User: A phenylalanine sits in a loop of the target, an ABC-type transport auxiliary lipoprotein component domain-containing protein from Planctomycetota. How does this nanobody meet it?

Target: MKKLALILAIAVMGATLSGCGKSQQGYSNQFLYPDNVESVYVEMFQNDTFRRGLEYELTDALAKRIEAETPYKIISDRDLADTVISGKIIDWDNDVLAYERQTGRPMEEQAEVVAVVNWKNLKTGQLMISEKRVSDSMTFSEWLNQSFNYASVVAANRLAERIVEQMQTKW

Starting nanobody: EVQLVESGGGLVQPGRSLTLSCAASGFTLESYYAGWYRQAPGKQRELVAAIYDDDIYYADSVKGRFTISRDNAKNSIYLQMNSLRPEDTALYYCAAEDPSIGRTYWGQGTQVTVSS

Predicted complex (target, then binder):
Amino acid sequence: MKKLALILAIAVMGATLSGCGKSQQGYSNQFLYPDNVESVYVEMFQNDTFRRGLEYELTDALAKRIEAETPYKIISDRDLADTVISGKIIDWDNDVLAYERQTGRPMEEQAEVVAVVNWKNLKTGQLMISEKRVSDSMTFSEWLNQSFNYASVVAANRLAERIVEQMQTKW
Amino acid sequence: EVQLVESGGGLVQPGRSLTLSCAASGFTLESYYAGWYRQAPGKQRELVAAIYDDDIYYADSVKGRFTISRDNAKNSIYLQMNSLRPEDTALYYCAAEDPSIGRTYWGQGTQVTVSS
Repeated sequence: MKKLALILAIAVMGATLSGCGKSQQGYSNQFLYPDNVESVYVEMFQNDTFRRGLEYELTDALAKRIEAETPYKIISDRDLADTVISGKIIDWDNDVLAYERQTGRPMEEQAEVVAVVNWKNLKTGQLMISEKRVSDSMTFSEWLNQSFNYASVVAANRLAERIVEQMQTKW
Repeated sequence: EVQLVESGGGLVQPGRSLTLSCAASGFTLESYYAGWYRQAPGKQRELVAAIYDDDIYYADSVKGRFTISRDNAKNSIYLQMNSLRPEDTALYYCAAEDPSIGRTYWGQGTQVTVSS
């Protein structure tokens, strides 16, 4: 009886001391993401669109977001990584949403980018994400001096965020 | 009416060559991204080769064997396919994309089959 009470008191004090400050254990991103792996190799995405260079923007944005928003380490050597994330950009569409009445020039446009994503455990062969279609879009306007290049960079960053969301455990 | 019409597909033995043609009508192909996609049964469609202005792209699987070209006078693109392999067997599509609005036009495809 007395030993159990002492253990409970120590546990409460220990939790209080380690829990003060940053609350790292209470809401750490490790609960949002699988904990059976620790590292990711981000393979250069393939690009099956006519828009060359988009794969570099997406791959770079994805690596940065994984490092910033997940518990995983980015590893530059595939042989040393626990997992690989890979994929292919399969579509890039631009639509004009509005035209100026007098000139017929575009006023507002939307760019959409679509990728198929895989995330594989290299030690077990498990596909943690298997051929998942992920997309995002960005509106832009020459009235706001926003170019197509602006839209492509933002769209790549948004798509990287959508991909990181797919890495989360389902609740 | 906007059209892309492929031709030149067929059955061919491994190691042989084929030339695919794509004639465009209803728009000027020179101003567009243009290229060739292929899709084998049960696989995703993939970009094989593309041309825009002076820039040319090839997929790694076809580099050194395939050559894309454009003839502006005939409003056409071509794909010269040399040293054909069984894995090149697919339905080949011509495609063109308007760079200003991102609209893509597709041909109906031409079958290429490489087998002995």

Reply: All structures and binding effects here are computed, not measured. Numbered sequentially along each chain, that residue is target F50. Around it lie binder Y33 in CDR1, framework Y37 and L47, A50 in CDR2, and A95 and E97 in CDR3. Binder Y37 also hydrogen-bonds to the backbone of target D48, and binder Y57 rests against target R52. Each variant mutates the template, meaning the best nanobody so far.

User: Binder Y33 lies against target F50 and R51. Is Y33E predicted to improve on the template?

Reply: No, it is a large predicted step backward, with no reliable bound arrangement. A charged carboxylate probably makes a poor substitute for an aromatic ring beside F50.

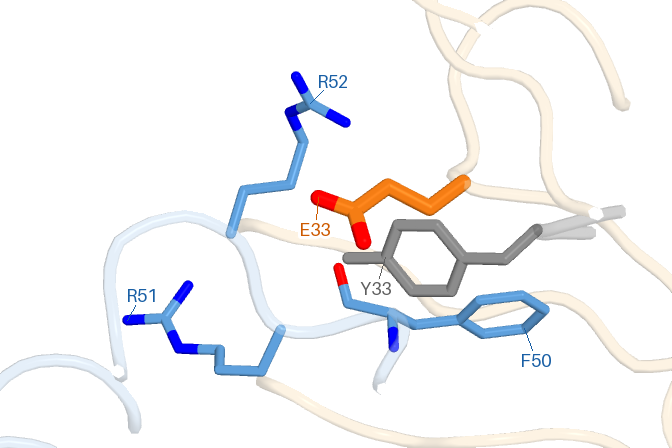
Y33E is shown with target F50, R51 and R52, the old side chain in gray, the new in orange and target residues in blue. In every panel, a dashed line is a polar contact in that particular model; only those that persist from model to model count as bonds in the text.

User: Binder G35 in CDR1 grazes target F50, while E97 contacts that ring and forms a salt bridge with target R51. Estimate whether G35S with E97Y improves, impairs or maintains binding.

Reply: It likely impairs binding severely. No convincing complex emerges. Crowding near F50 or loss of the salt bridge could be responsible, but the mutations cannot be judged separately.

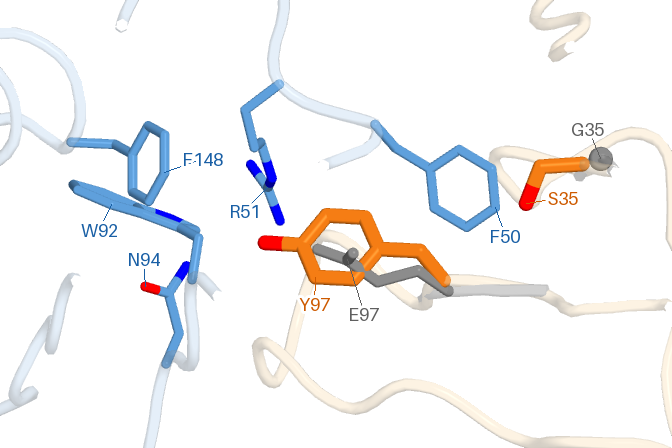
G35S and E97Y are laid onto the template's pose near target F50, R51 and W92.

User: Binder A50 and A95 both flank target F50. Assume A50N and A95L are introduced. Is binding predicted to drop?

Reply: Yes, it is predicted to drop sharply, leaving the nanobody's placement uncertain. The small alanines may leave room for the ring, though either mutation could account for the loss.

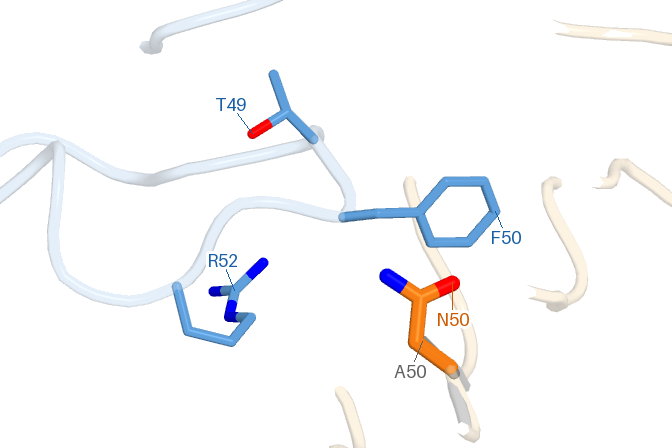
A50N is laid onto the template's pose beside target T49, F50 and R52.

User: Binder E97 pairs with target R51, and G102 in CDR3 skims target R51, W92, D93 and N94. Can E97D with G102F out-bind the template?

Reply: No, it is predicted to fall short. D97 keeps the salt bridge and the contact with target F50. F102 reaches target R51, W92, N94, F140, F148 and A151, adding a backbone hydrogen bond to N94. These richer contacts do not explain the decline.

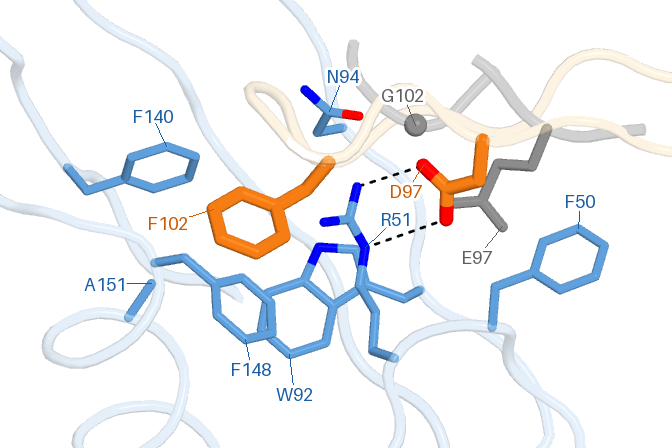
E97D and G102F appear with target residues including F50, R51, W92, N94 and F148.

User: Returning to binder Y33, against target F50 and R51, is Y33V predicted to be an improvement?

Reply: No, the prediction is a long step backward, without a dependable pose. Since valine and glutamate both fare badly, the position probably needs tyrosine's reach or flat ring.

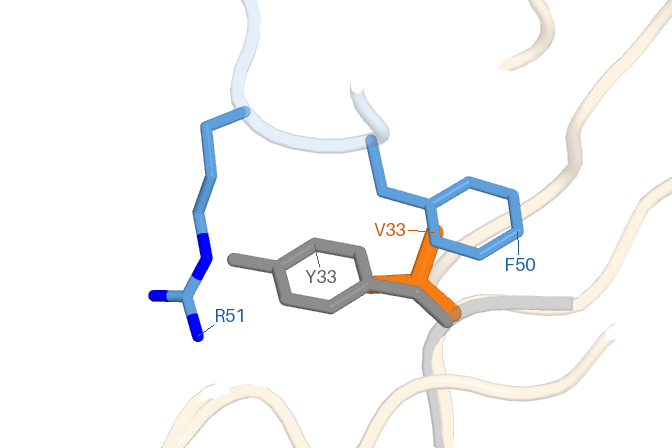
Y33V is overlaid on the template's pose with target F50 and R51.

User: Binder G102 only brushes target R51 and W92 through N94. Does G102P likely improve, impair or maintain binding?

Reply: It likely maintains it, so the template stays. Proline settles against target W92, D93, N94 and F148, but the added contact brings no evident benefit.

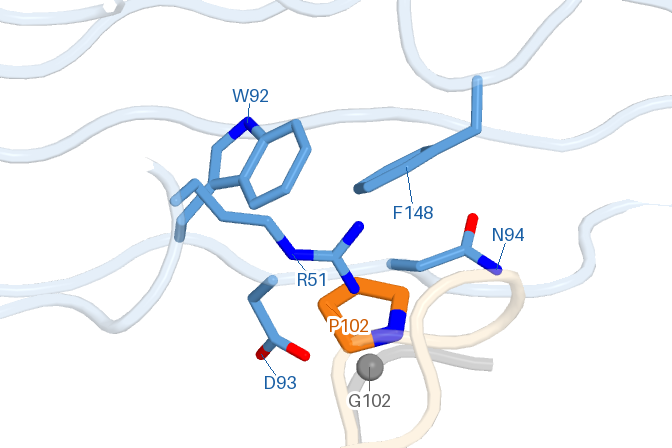
G102P is shown with target R51, W92, D93, N94 and F148.

User: Suppose binder G35, at the edge of target F50, takes the mutation G35N. Is binding predicted to drop?

Reply: Yes, a steep drop is predicted, and no trustworthy complex forms. As with the variant containing G35S, a side chain here may take up space that F50 needs.

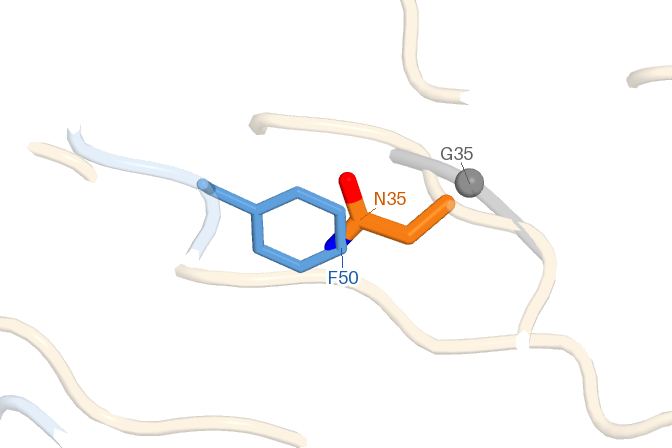
G35N is superimposed on the template's pose beside target F50.

User: Binder I101 in CDR3 hardly reaches target N94. Can I101T out-bind the template?

Reply: Yes, it is predicted to, and I101T enters the template. T101 hydrogen-bonds to N94 through its backbone, so the smaller, more polar side chain may help indirectly, letting the loop settle against the target strand.

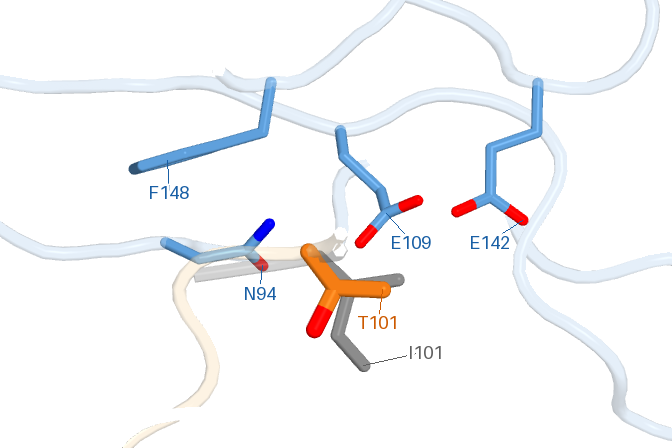
I101T is shown near target N94, E109 and F148, with the old binder laid onto the new pose.

User: Binder A34 in CDR1 has only glancing contact with target F50. Is A34S a predicted improvement?

Reply: No, it is predicted to be roughly equal and is not kept. Serine stays just as peripheral to F50, which suggests its hydroxyl adds little to the interface.

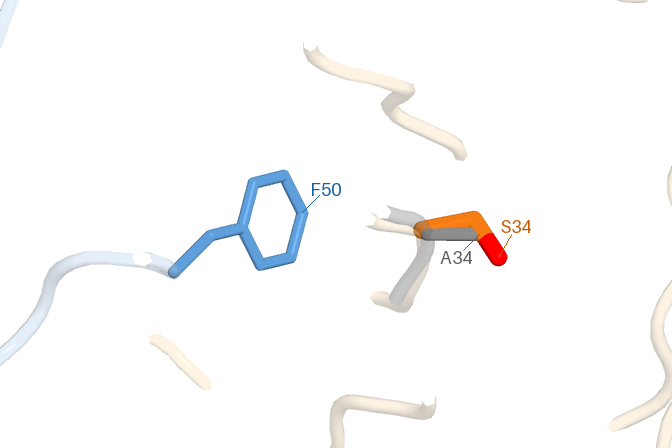
A34S is shown with target F50.

User: Binder E97 now hydrogen-bonds to target W92, besides touching F50 and pairing with R51. Estimate the effect of E97Q on binding.

Reply: It likely improves binding, and joins I101T in the template. Q97 lies against target F50 and W92 and hydrogen-bonds to the W92 backbone. Target R51 loses the salt bridge and its contacts with binder Y33, D98 and P99. In exchange, Y33 meets W92, binder G102 bonds backbone to backbone with target N94, and binder T104 hydrogen-bonds to target D93. An amide can donate a hydrogen bond where a carboxylate cannot, which may favor this closer fit along the strand.

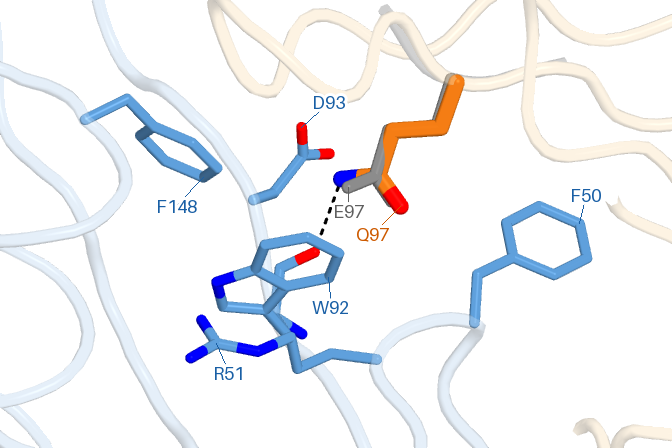
E97Q appears with target F50, R51, W92 and D93.

User: Binder A34 still only grazes target F50. Assuming A34V is introduced, is binding predicted to drop?

Reply: No, it is predicted to stay level, and the template keeps alanine. Valine scarcely meets F50 either, so this side chain probably points away from the ring.

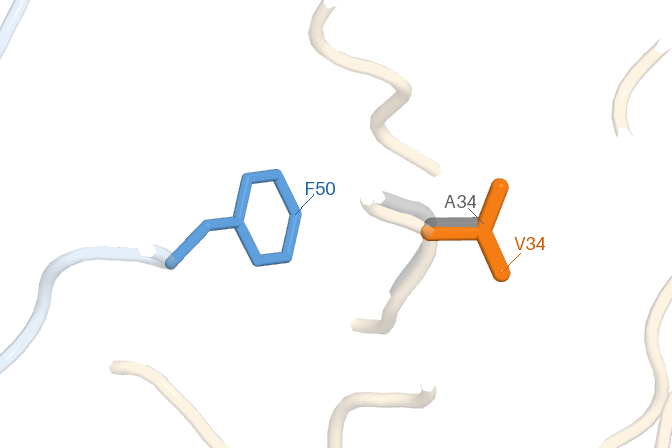
A34V is shown with target F50.

User: Binder S100 in CDR3 sits at the fringe of target F148. Can S100D out-bind the template?

Reply: No, the prediction is a tie, so serine stays. Aspartate remains on the margin of F148 and apparently finds no partner for its charge.

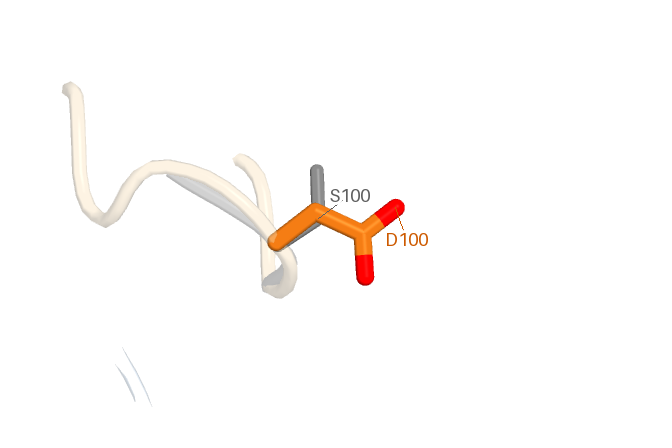
S100D is shown with no target residue close enough to draw.

User: Binder G102 shares a backbone hydrogen bond with target N94, and T104 in CDR3 bonds to target D93. Is G102Q with T104Y predicted to improve on the template?

Reply: No, it is a major predicted setback. Q102 contacts target W92, D93, N94 and F148, Y104 meets target F50, and the pose shifts. Binder L47 gains a backbone hydrogen bond to target D48 but leaves F50, while binder T101 loses its bond to N94 and binder R103 its packing there. The added bulk may displace CDR3, though neither mutation is isolated.

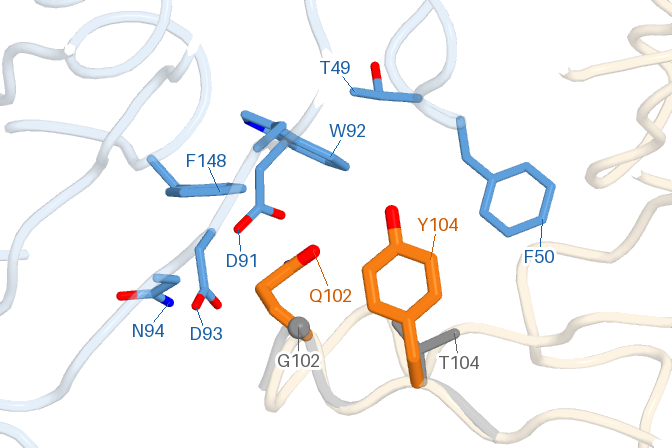
G102Q and T104Y appear near target F50, W92, D93 and N94, with the old binder laid onto the new pose.

User: Binder Q97 touches target F50 and W92 and bonds to the W92 backbone. Estimate whether Q97L improves, impairs or maintains binding.

Reply: It likely impairs binding greatly, with no credible docked structure. Leucine is similar in size but its side chain cannot hydrogen-bond, suggesting that a polar tip matters even between aromatic rings.

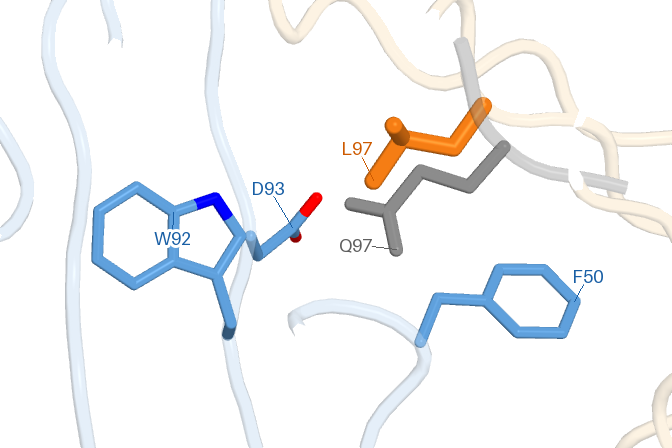
Q97L is shown with target F50, W92 and D93.

User: Binder S100 brushes target F148, and T104 bonds to target D93. Assume S100E and T104K are introduced. Is binding predicted to drop?

Reply: No, it is predicted to rise, and both mutations are kept. E100 still hardly meets F148. K104 forms a salt bridge with target D91 and a hydrogen bond to the backbone of target W92, while binder G102 loses its bond to target N94. Lysine plausibly suits this acidic stretch, but the gain can only be assigned to the pair.

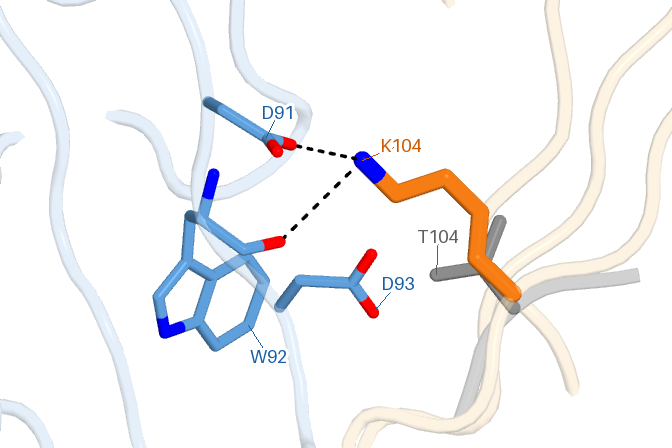
T104K is shown with target D91, W92 and D93.

User: Which design is best overall?

Reply: The one carrying E97Q, S100E, I101T and T104K. It is predicted to bind far better than the starting nanobody, with a confidently modelled interface.

Final nanobody: EVQLVESGGGLVQPGRSLTLSCAASGFTLESYYAGWYRQAPGKQRELVAAIYDDDIYYADSVKGRFTISRDNAKNSIYLQMNSLRPEDTALYYCAAQDPETGRKYWGQGTQVTVSS

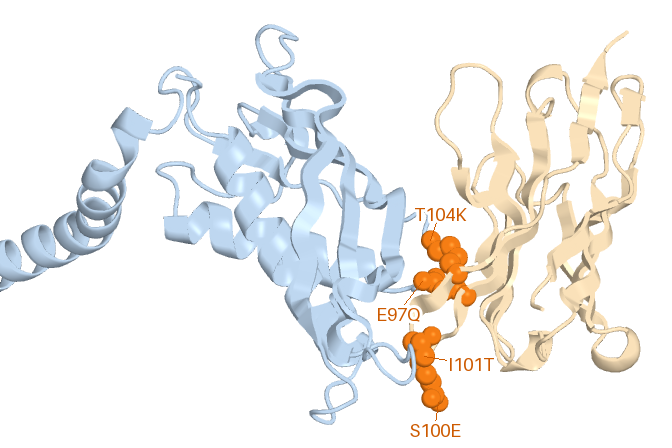
The whole final complex shows the target in pale blue, the binder in pale orange and side chains that differ from the start as orange spheres.

User: What does this target want from a binder?

Reply: The predictions favor a close-fitting pocket for target F50, with an aromatic residue at binder position 33, small residues at 35, 50 and 95, and binder Y37 and L47 also holding target D48. Along the target strand, they favor polar partners from CDR3: glutamine at 97 for the W92 backbone, threonine at 101 with its backbone bonded to N94, and lysine at 104 for D91, seen only together with E100. Binder R103 adds a salt bridge to target E109.

The single mutations tried at binder positions 34 and 100 make little predicted difference. The predictions argue against removing the ring at 33, crowding the F50 pocket, placing leucine at 97, or enlarging 102 and 104 together.